Student: The target is a Rieske domain-containing protein from Alcanivoracaceae. Its site is made mostly of strands and loops, and the binder is an antibody Fv.

Target sequence: MFHRIIRTLELYDGLRLPVRVAGVELLLVHDDGRTWLIQRRCPHGDFPLERATVHRGVLRCPGHGLEFSLDSGRCPGQSYQLRRYHIDYEGPWLGVWVADGD

Starting design: VH: EVQLVESGAEVKKPGSSVKVSCKASGYTFTDHEIHWVRQAPGQGLEWMGGIDPGDGRTYYAQKFQGRVTITADESTSTAYMELSSLRSEDTAVYYCARDDEVIPNAMGVWGQGTTVTVSS VL: QSALTQPASVSGSLGQSVTISCTGTSSDVERYLGVSWYQQHPGKAPNLMIYERLRPSGVSNRFSGSKSGNTASLTISGLQAEDEADYYCSSFLIDDTIVFGGGTKLTVL

This is the structural model for those sequences.
């Protein structure tokens, strides 16, 4: 089933949209023409990421200042991993395909 | 269809307690937070607290801490708000509200409101 | 404590635009997670109109949201008689609590 999140024409740089998809709270991030879907809270201390800064694909958590690559999810020098989710497109919509049993 | 149906109006004396119910239907009860918001006559909206029925975690506005208790019963898909040591200024309409289907940081579904009148 | 400040009232003529402001406390600016707007007609429950710049399904495109610094704004264009209501801004905070602004009465002239 396709879960619609936002129309692609509504995306803008600096977008930080908390969304629920199939019962999971996620954060849609759009910056410098790129879009990511990530876990809503920092894996280090559960701090909400709505206020995170993003620069050149690096997200900085406002809680303790840890930085994560949005492309790999890795935090250099740490074992923490930022979970990322696949984005799908259907017509004018950005969203996520969710299969039964997923 | 998602619905929140609250219990009926209450008339209470100062010093007593009131317990308002909020029956949820049309969705999986444990997937969404329930919040309680009150509105005194002619006044604005005031958040009192909320509950995540999935893990039982509760949140309370500082003003009401110690007087309000919020609970949820998964088997009946019902949330409750109990306000103790009632005063005349607690006269208000009490709303339950569920977070939005898509935007968890907003209240997308509201009950019809329960009028609680506190008079001596 | 965290507070959201709104004007007590605004007015506008049919067909015109109005803007309602919602200003957070500067010392708490990093605690607000995002601003939502609710419309409330007399005797009715509030109704979610806007979250940040986004409209929920079914909300007229005459309603739009914006933010600059610690001030969020709700703009209603093409005012209609049915827009006469009370409007509240609200925000979830980083500590999982919620605040409401004091409300704004919109009068359509």
């Amino acid at each position: 089933m396709f879960h619609r999140i936002i129309r692609t024409l509504e995306l803008y740089d600096g977008l930080r949209l908390p969304v629920r998809v199939a019962g999971v709270e996620l954060l849609l991030v759009h910056d410098d023409g790129r879009t990511w879907l990530i876990q809503r809270r920092c894996p280090h201390g559960d701090f909400p990421l709505e206020r995170a800064t993003v620069h050149r694909g690096v997200l900085r958590c406002p809680g303790h200042g840890l930085e994560f690559s949005l492309d790999s999810g890795r935090c250099p020098g740490q074992s923490y991993q930022l979970r990322r989710y696949h984005i799908d497109y259907e017509g004018p919509w950005l969203g996520v395909w969710v299969a039964d049993g997923d | 269809e998602v619905q929140l149906v609250e219990s009926g109006a209450e008339v209470k004396k100062p010093g007593s307690s009131v317990k308002v119910s909020c029956k949820a239907s049309g969705y999986t009860f444990t997937d969404h937070e329930i919040h309680w918001v009150r509105q005194a006559p002619g006044q604005g909206l005031e958040w009192m607290g909320g509950i995540d029925p999935g893990d039982g975690r509760t949140y309370y506005a500082q003003k009401f801490q110690g007087r309000v208790t919020i609970t949820a019963d998964e088997s009946t898909s019902t949330a409750y708000m109990e306000l103790s040591s009632l005063r005349s200024e607690d006269t208000a309409v009490y709303y339950c509200a569920r977070d939005d289907e898509v935007i968890p940081n907003a209240m997308g579904v509201w009950g019809q409101g329960t009028t609680v009148t506190v008079s001596s | 404590q965290s507070a959201l400040t709104q004007p007590a009232s605004v007015s506008g003529s049919l067909g015109q635009s109005v803007t309602i402001s919602c200003t957070g406390t500067s010392s708490d600016v990093e605690r607000y997670l995002g601003v939502s707007w609710y419309q409330q007609h007399p005797g009715k429950a509030p109704n979610l109109m806007i979250y940040e710049r986004l409209r929920p399904s079914g909300v007229s495109n005459r309603f739009s949201g914006s933010k600059s610094g610690n001030t969020a704004s709700l703009t209603i264009s093409g005012l209609q008689a049915e827009d006469e209501a009370d409007y509240y801004c609200s925000s979830f905070l980083i500590d999982d609590t919620i605040v409401f602004g004091g409300g704004t009465k919109l009068t359509v002239l």

How should I read the comparisons?

Tutor: All structures and outcomes here are computed rather than measured, so real binding may differ. Each mutant is compared with the baseline, the best design so far. Numbering is sequential along each chain, not by an antibody scheme.

Student: What does heavy-chain P104I, in CDR-H3, do?

Tutor: It is predicted to be neutral. Proline rests against target P18, V19 and E25. Isoleucine keeps those contacts, reaches R20 and R40, and forms a backbone hydrogen bond with P18, plausibly using the amide hydrogen that proline lacks. Meanwhile, a backbone bond to target R20 passes from heavy-chain D100 to D31. The added contacts bring no clear gain, so the baseline stays.

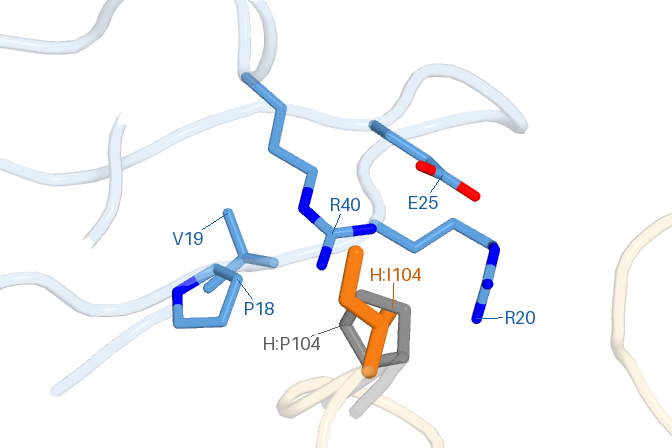
Heavy-chain P104I beside target P18, V19, R20, E25 and R40, with the old side chain gray, the new one orange and target residues blue. Dashes in these pictures mark polar contacts in a single prediction; some don't hold up in repeat predictions, and the text doesn't count them.

Student: And light-chain Y51I, in the framework?

Tutor: Computed binding goes down. Tyrosine lies against target L17 and P18, while the isoleucine mutant cannot be placed reliably. The broad ring may cover this nonpolar patch better than a shorter, branched side chain can. Tyrosine stays.

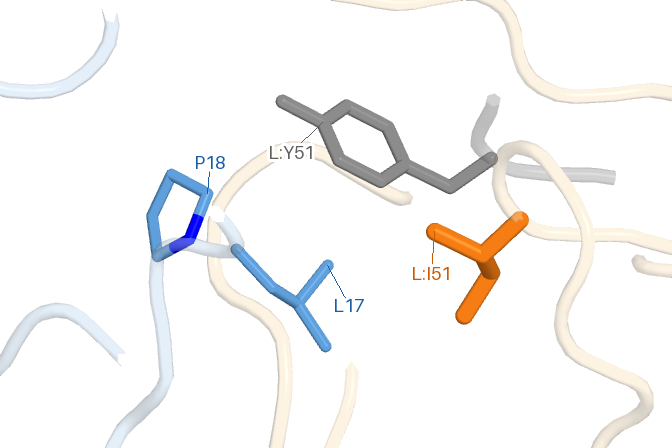
Light-chain Y51I with target L17 and P18.

Student: What about heavy-chain P104L together with light-chain Y32I?

Tutor: That mutant comes out level with the baseline and is set aside. Leucine makes the same contacts as isoleucine did, and light-chain position 32, in CDR-L1, only grazes target R51 either way. Heavy-chain D31 gains a backbone bond to target R20 and heavy-chain V102 meets target V19, but heavy-chain H32 and D99 let go of R20. Gains and losses may cancel.

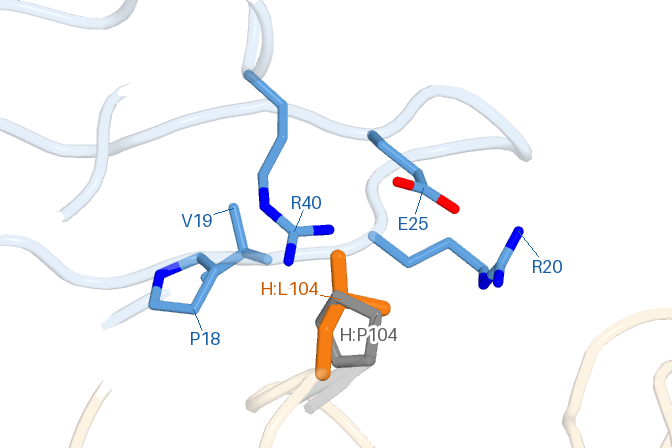
Heavy-chain P104L with target P18, V19, R20, E25 and R40.

Student: Suppose heavy-chain P104I is paired with heavy-chain N105F.

Tutor: Computed binding goes up sharply, and both mutations enter the baseline. Isoleucine again bonds to the backbone of target P18. At position 105, asparagine touches target P18 and hydrogen-bonds to R40 and E50, whereas phenylalanine simply leans on R40. Because P104I alone is neutral, N105F makes the difference, at least alongside isoleucine. An aromatic face against arginine may be worth more than hydrogen bonds that compete with water. The new arrangement also leaves heavy-chain E33 and D52 near the similarly charged target E25.

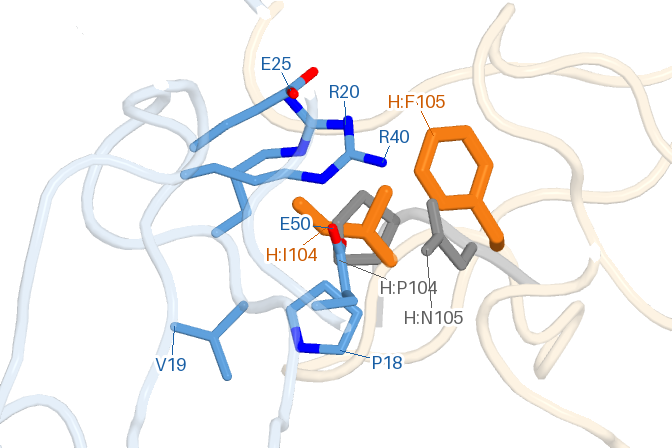
Heavy-chain P104I and N105F with target P18, V19, R20, E25, R40 and E50.

Student: How does heavy-chain V102W, in the same loop, fare?

Tutor: It is predicted to be deleterious. Valine fits against target I5 and V19 and pairs its backbone with that of R20. Tryptophan trades all this for contacts with target H3 and R4, including a hydrogen bond to the R4 backbone. It is probably too bulky to sit where valine does, and valine is kept.

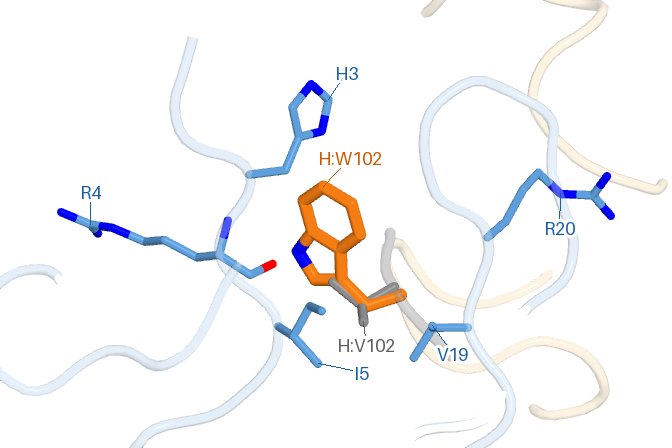
Heavy-chain V102W with target H3, R4, I5, V19 and R20.

Student: What happens with heavy-chain E33N, in CDR-H1?

Tutor: The predicted effect is positive, so it joins the baseline. Glutamate forms a salt bridge with target R20 but sits close to target E25. Asparagine holds R20 through a hydrogen bond and carries no charge. Relief from repulsion seems to outweigh losing both that salt bridge and the one from heavy-chain D99 to R20.

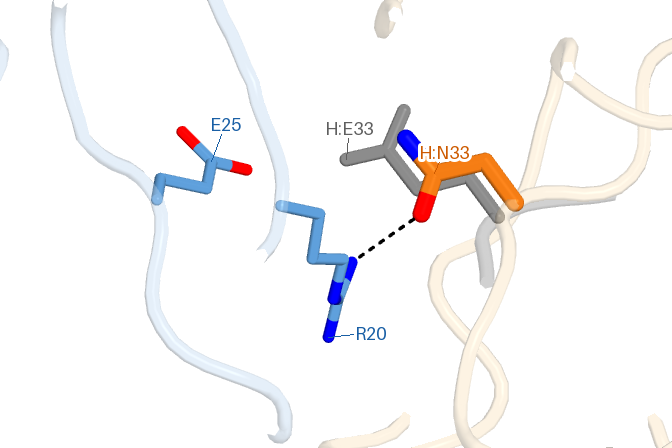
Heavy-chain E33N with target R20 and E25.

Student: And D31Y with I103W, both in the heavy chain?

Tutor: The pair comes out behind in the prediction and is dropped. Tyrosine keeps the CDR-H1 backbone bond to target R20 and adds contact with A22 and G23. Tryptophan touches target L17, as isoleucine does. However, heavy-chain I104 loses its backbone bond to target P18, and light-chain F92 leaves target E50. Extra bulk may displace CDR-H3, though neither mutation can be blamed alone.

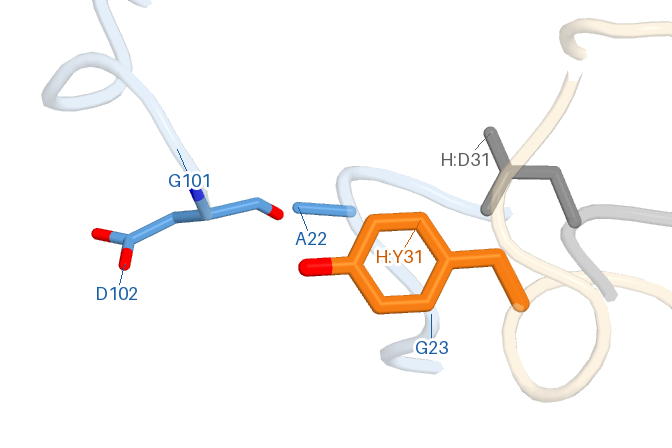
Heavy-chain D31Y with target A22, G23, G101 and D102.

Student: What does light-chain R53W do in CDR-L2?

Tutor: It is predicted to destabilize the complex greatly, so arginine remains. Both side chains lie against target Y12. Elsewhere, light-chain Y51 loses touch with target P18, yet heavy-chain I104 reaches target R40 and some like-charge pairings disappear. These contacts do not explain so large a drop.

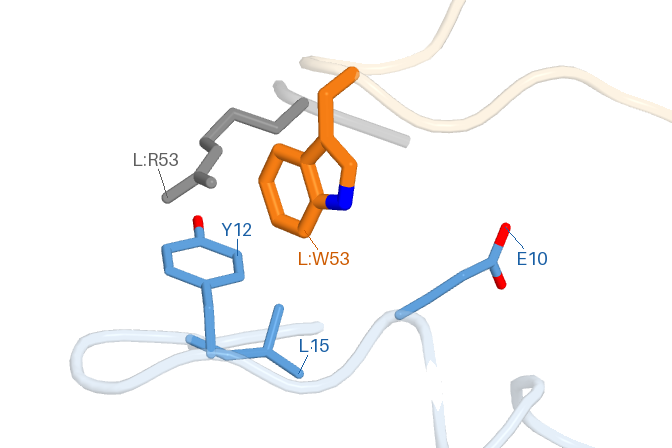
Light-chain R53W with target E10, Y12 and L15.

Student: How about heavy-chain V102D plus light-chain L33M?

Tutor: Computed binding goes down steeply, and neither is kept. Aspartate only skims the target, giving up valine's fit against I5 and V19 and its backbone bond to R20. Methionine, in CDR-L1, preserves leucine's contacts with target P48, E50 and R51, although light-chain E30 loses a backbone bond to R51. A charge at a nonpolar spot is the likelier cause, but the pair does not isolate it.

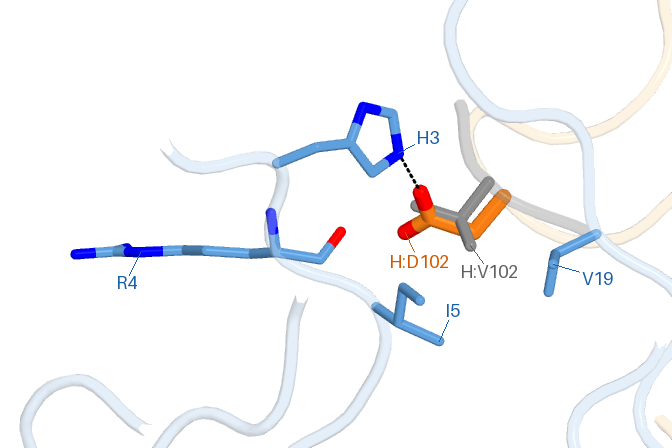
Heavy-chain V102D with target H3, R4, I5 and V19.

Student: What comes of heavy-chain D31F with light-chain V29Y?

Tutor: The prediction hardly moves, and the baseline stands. Both positions keep their backbone hydrogen bonds, heavy-chain 31 to target R20 and light-chain 29, in CDR-L1, to target R51. Phenylalanine also reaches target A22 and G23. Since a ring is tolerated at 31 here, I103W becomes the stronger suspect in the earlier pair, though that remains an inference.

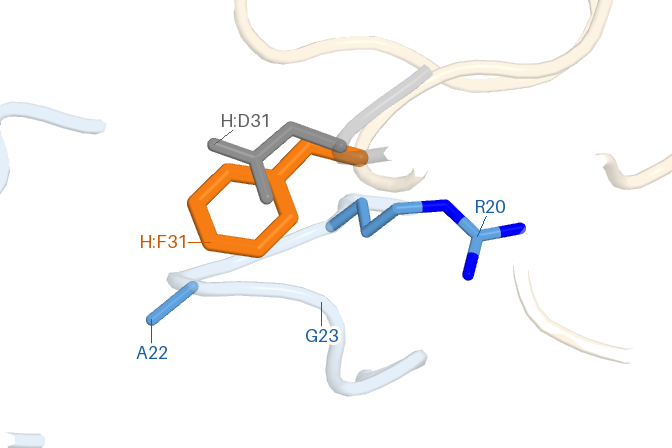
Heavy-chain D31F with target R20, A22 and G23.

Student: And heavy-chain D52Y, in CDR-H2, combined with light-chain R53W?

Tutor: Together they are predicted to be neutral and are not carried forward. Tyrosine rests on target R20 in place of aspartate's salt bridge, removing a negative charge near target E25. Tryptophan still meets target Y12. Heavy-chain R57 gains a salt bridge to E25, while heavy-chain D31 and V102 lose their backbone bonds to R20. Given how poorly R53W fares alone, D52Y appears to compensate, perhaps by easing repulsion. Its effect by itself is unknown.

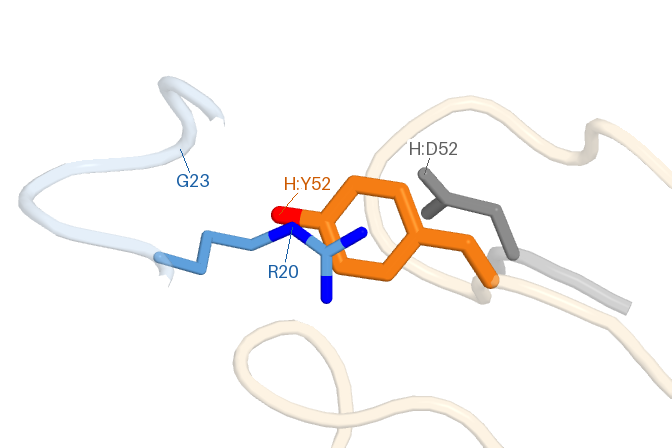
Heavy-chain D52Y with target R20 and G23.

Student: What about light-chain V29G?

Tutor: Computed binding is essentially unchanged, so valine stays. Glycine loses the backbone bond to target R51 and makes no lasting contact, while light-chain K67 is no longer close to that same positive residue. Either the bond matters little or reduced repulsion offsets its loss.

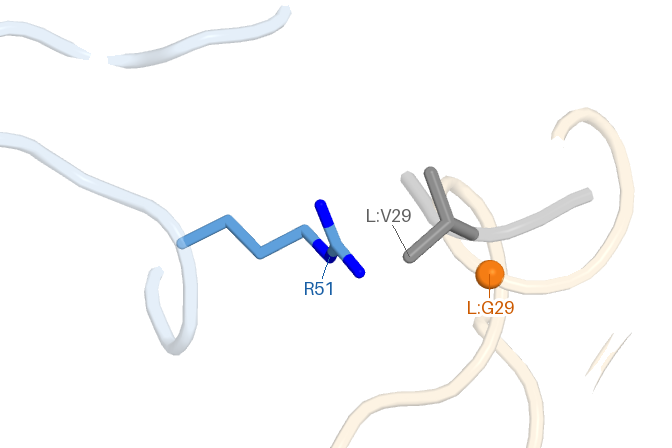
Light-chain V29G with target R51.

Student: What is the effect of heavy-chain F105D?

Tutor: The predicted effect is strongly negative. Aspartate touches target P18 and forms a salt bridge with R40, but also lands near the acidic E50. Heavy-chain N33 and D52 lose their bonds to target R20, although heavy-chain D99 regains one. Phenylalanine outperforms both asparagine and aspartate here, which suggests that covering R40 suits this spot better than polar pairing. It stays.

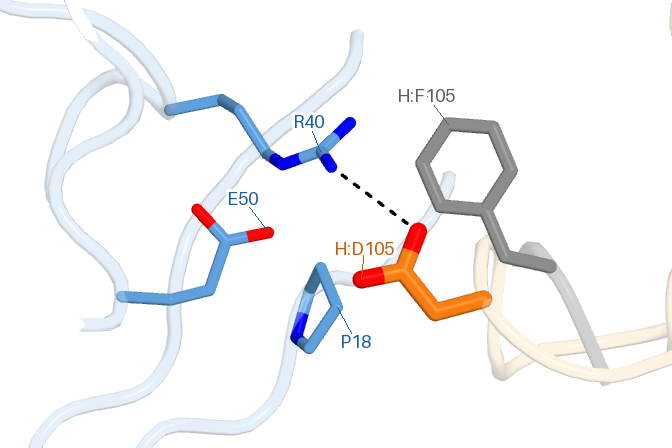
Heavy-chain F105D with target P18, R40 and E50.

Student: And light-chain P56I, in CDR-L2?

Tutor: It comes out ahead in the prediction and becomes part of the baseline. Neither proline nor isoleucine makes a persistent contact with the target, so the interface offers no explanation. Replacing proline might let the loop settle differently, but that is conjecture.

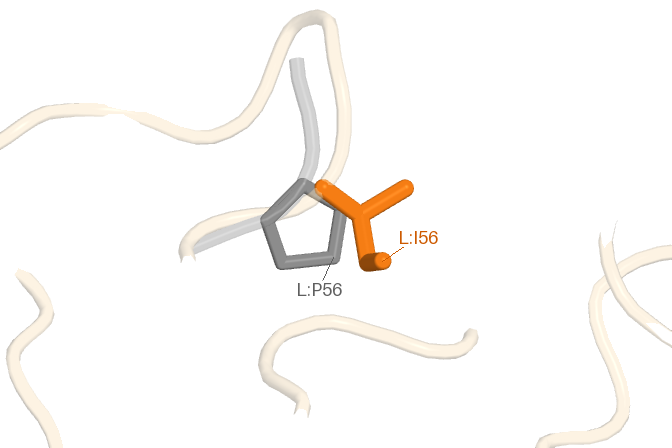
Light-chain P56I, with no target residue near enough to be drawn.

Student: What does heavy-chain R57D do in CDR-H2?

Tutor: It is predicted to be neutral, leaving the baseline as it is. Arginine has a salt bridge with target E25, and aspartate has no stable contact. The bridge seems to contribute little, as is common for charge pairs exposed to water.

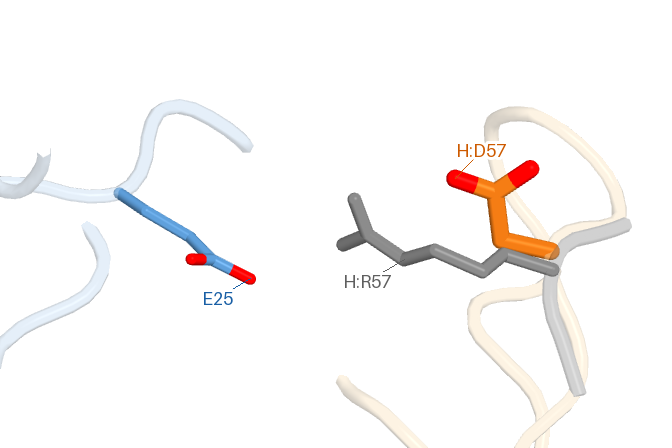
Heavy-chain R57D with target E25.

Student: How does heavy-chain I104R fare with light-chain Y32W?

Tutor: The prediction is about even, and neither is adopted. Arginine retains the backbone bond to target P18 and adds a salt bridge with E25, but sits near the positive R20 and R40. Heavy-chain N33 and V102 lose their hydrogen bonds to R20. Tryptophan keeps tyrosine's backbone bond to target R51. The new attraction may be offset by repulsion and lost bonds.

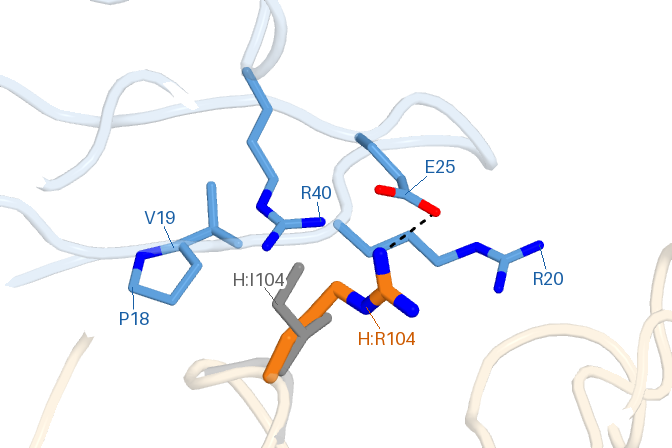
Heavy-chain I104R with target P18, V19, R20, E25 and R40.

Student: Which design is best overall?

Tutor: The one carrying heavy-chain E33N, P104I and N105F with light-chain P56I. It comes out far ahead of the start in the prediction, and its interface is modelled with confidence.

Final design: VH: EVQLVESGAEVKKPGSSVKVSCKASGYTFTDHNIHWVRQAPGQGLEWMGGIDPGDGRTYYAQKFQGRVTITADESTSTAYMELSSLRSEDTAVYYCARDDEVIIFAMGVWGQGTTVTVSS VL: QSALTQPASVSGSLGQSVTISCTGTSSDVERYLGVSWYQQHPGKAPNLMIYERLRISGVSNRFSGSKSGNTASLTISGLQAEDEADYYCSSFLIDDTIVFGGGTKLTVL

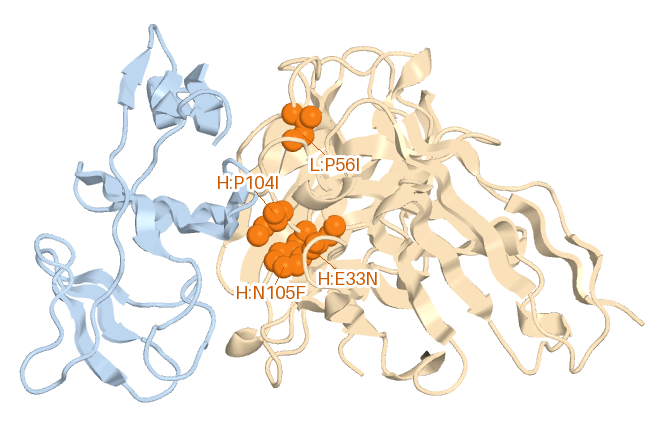
The whole final complex, with the target pale blue, the binder pale orange and side chains that differ from the start as orange spheres.

Student: So what does this target want from a binder?

Tutor: The predictions favor a nonpolar CDR-H3 along the target strand from L17 to R20, held by backbone hydrogen bonds from heavy-chain 102 and 104. In that loop, they favor compact valine at 102 and aromatic phenylalanine at 105, against target R40. Isoleucine serves at 103 and 104, with 104 tolerating varied side chains. At heavy-chain 33, they prefer a neutral hydrogen-bonding partner for target R20.

In the light chain, they favor keeping Y51 over target L17 and P18, keeping R53 against target Y12, and placing isoleucine at 56 for reasons the contacts do not reveal. Light-chain L33, F92 and I94 cover the target loop from F47 to R51, though their individual worth is untested.

The predictions argue against bulk, and probably charge, at heavy-chain 102, and against acids at heavy-chain 33 and 105. Target R20 and R40 have the acidic neighbors E25 and E50, so a salt bridge to either arginine can bring repulsion with it.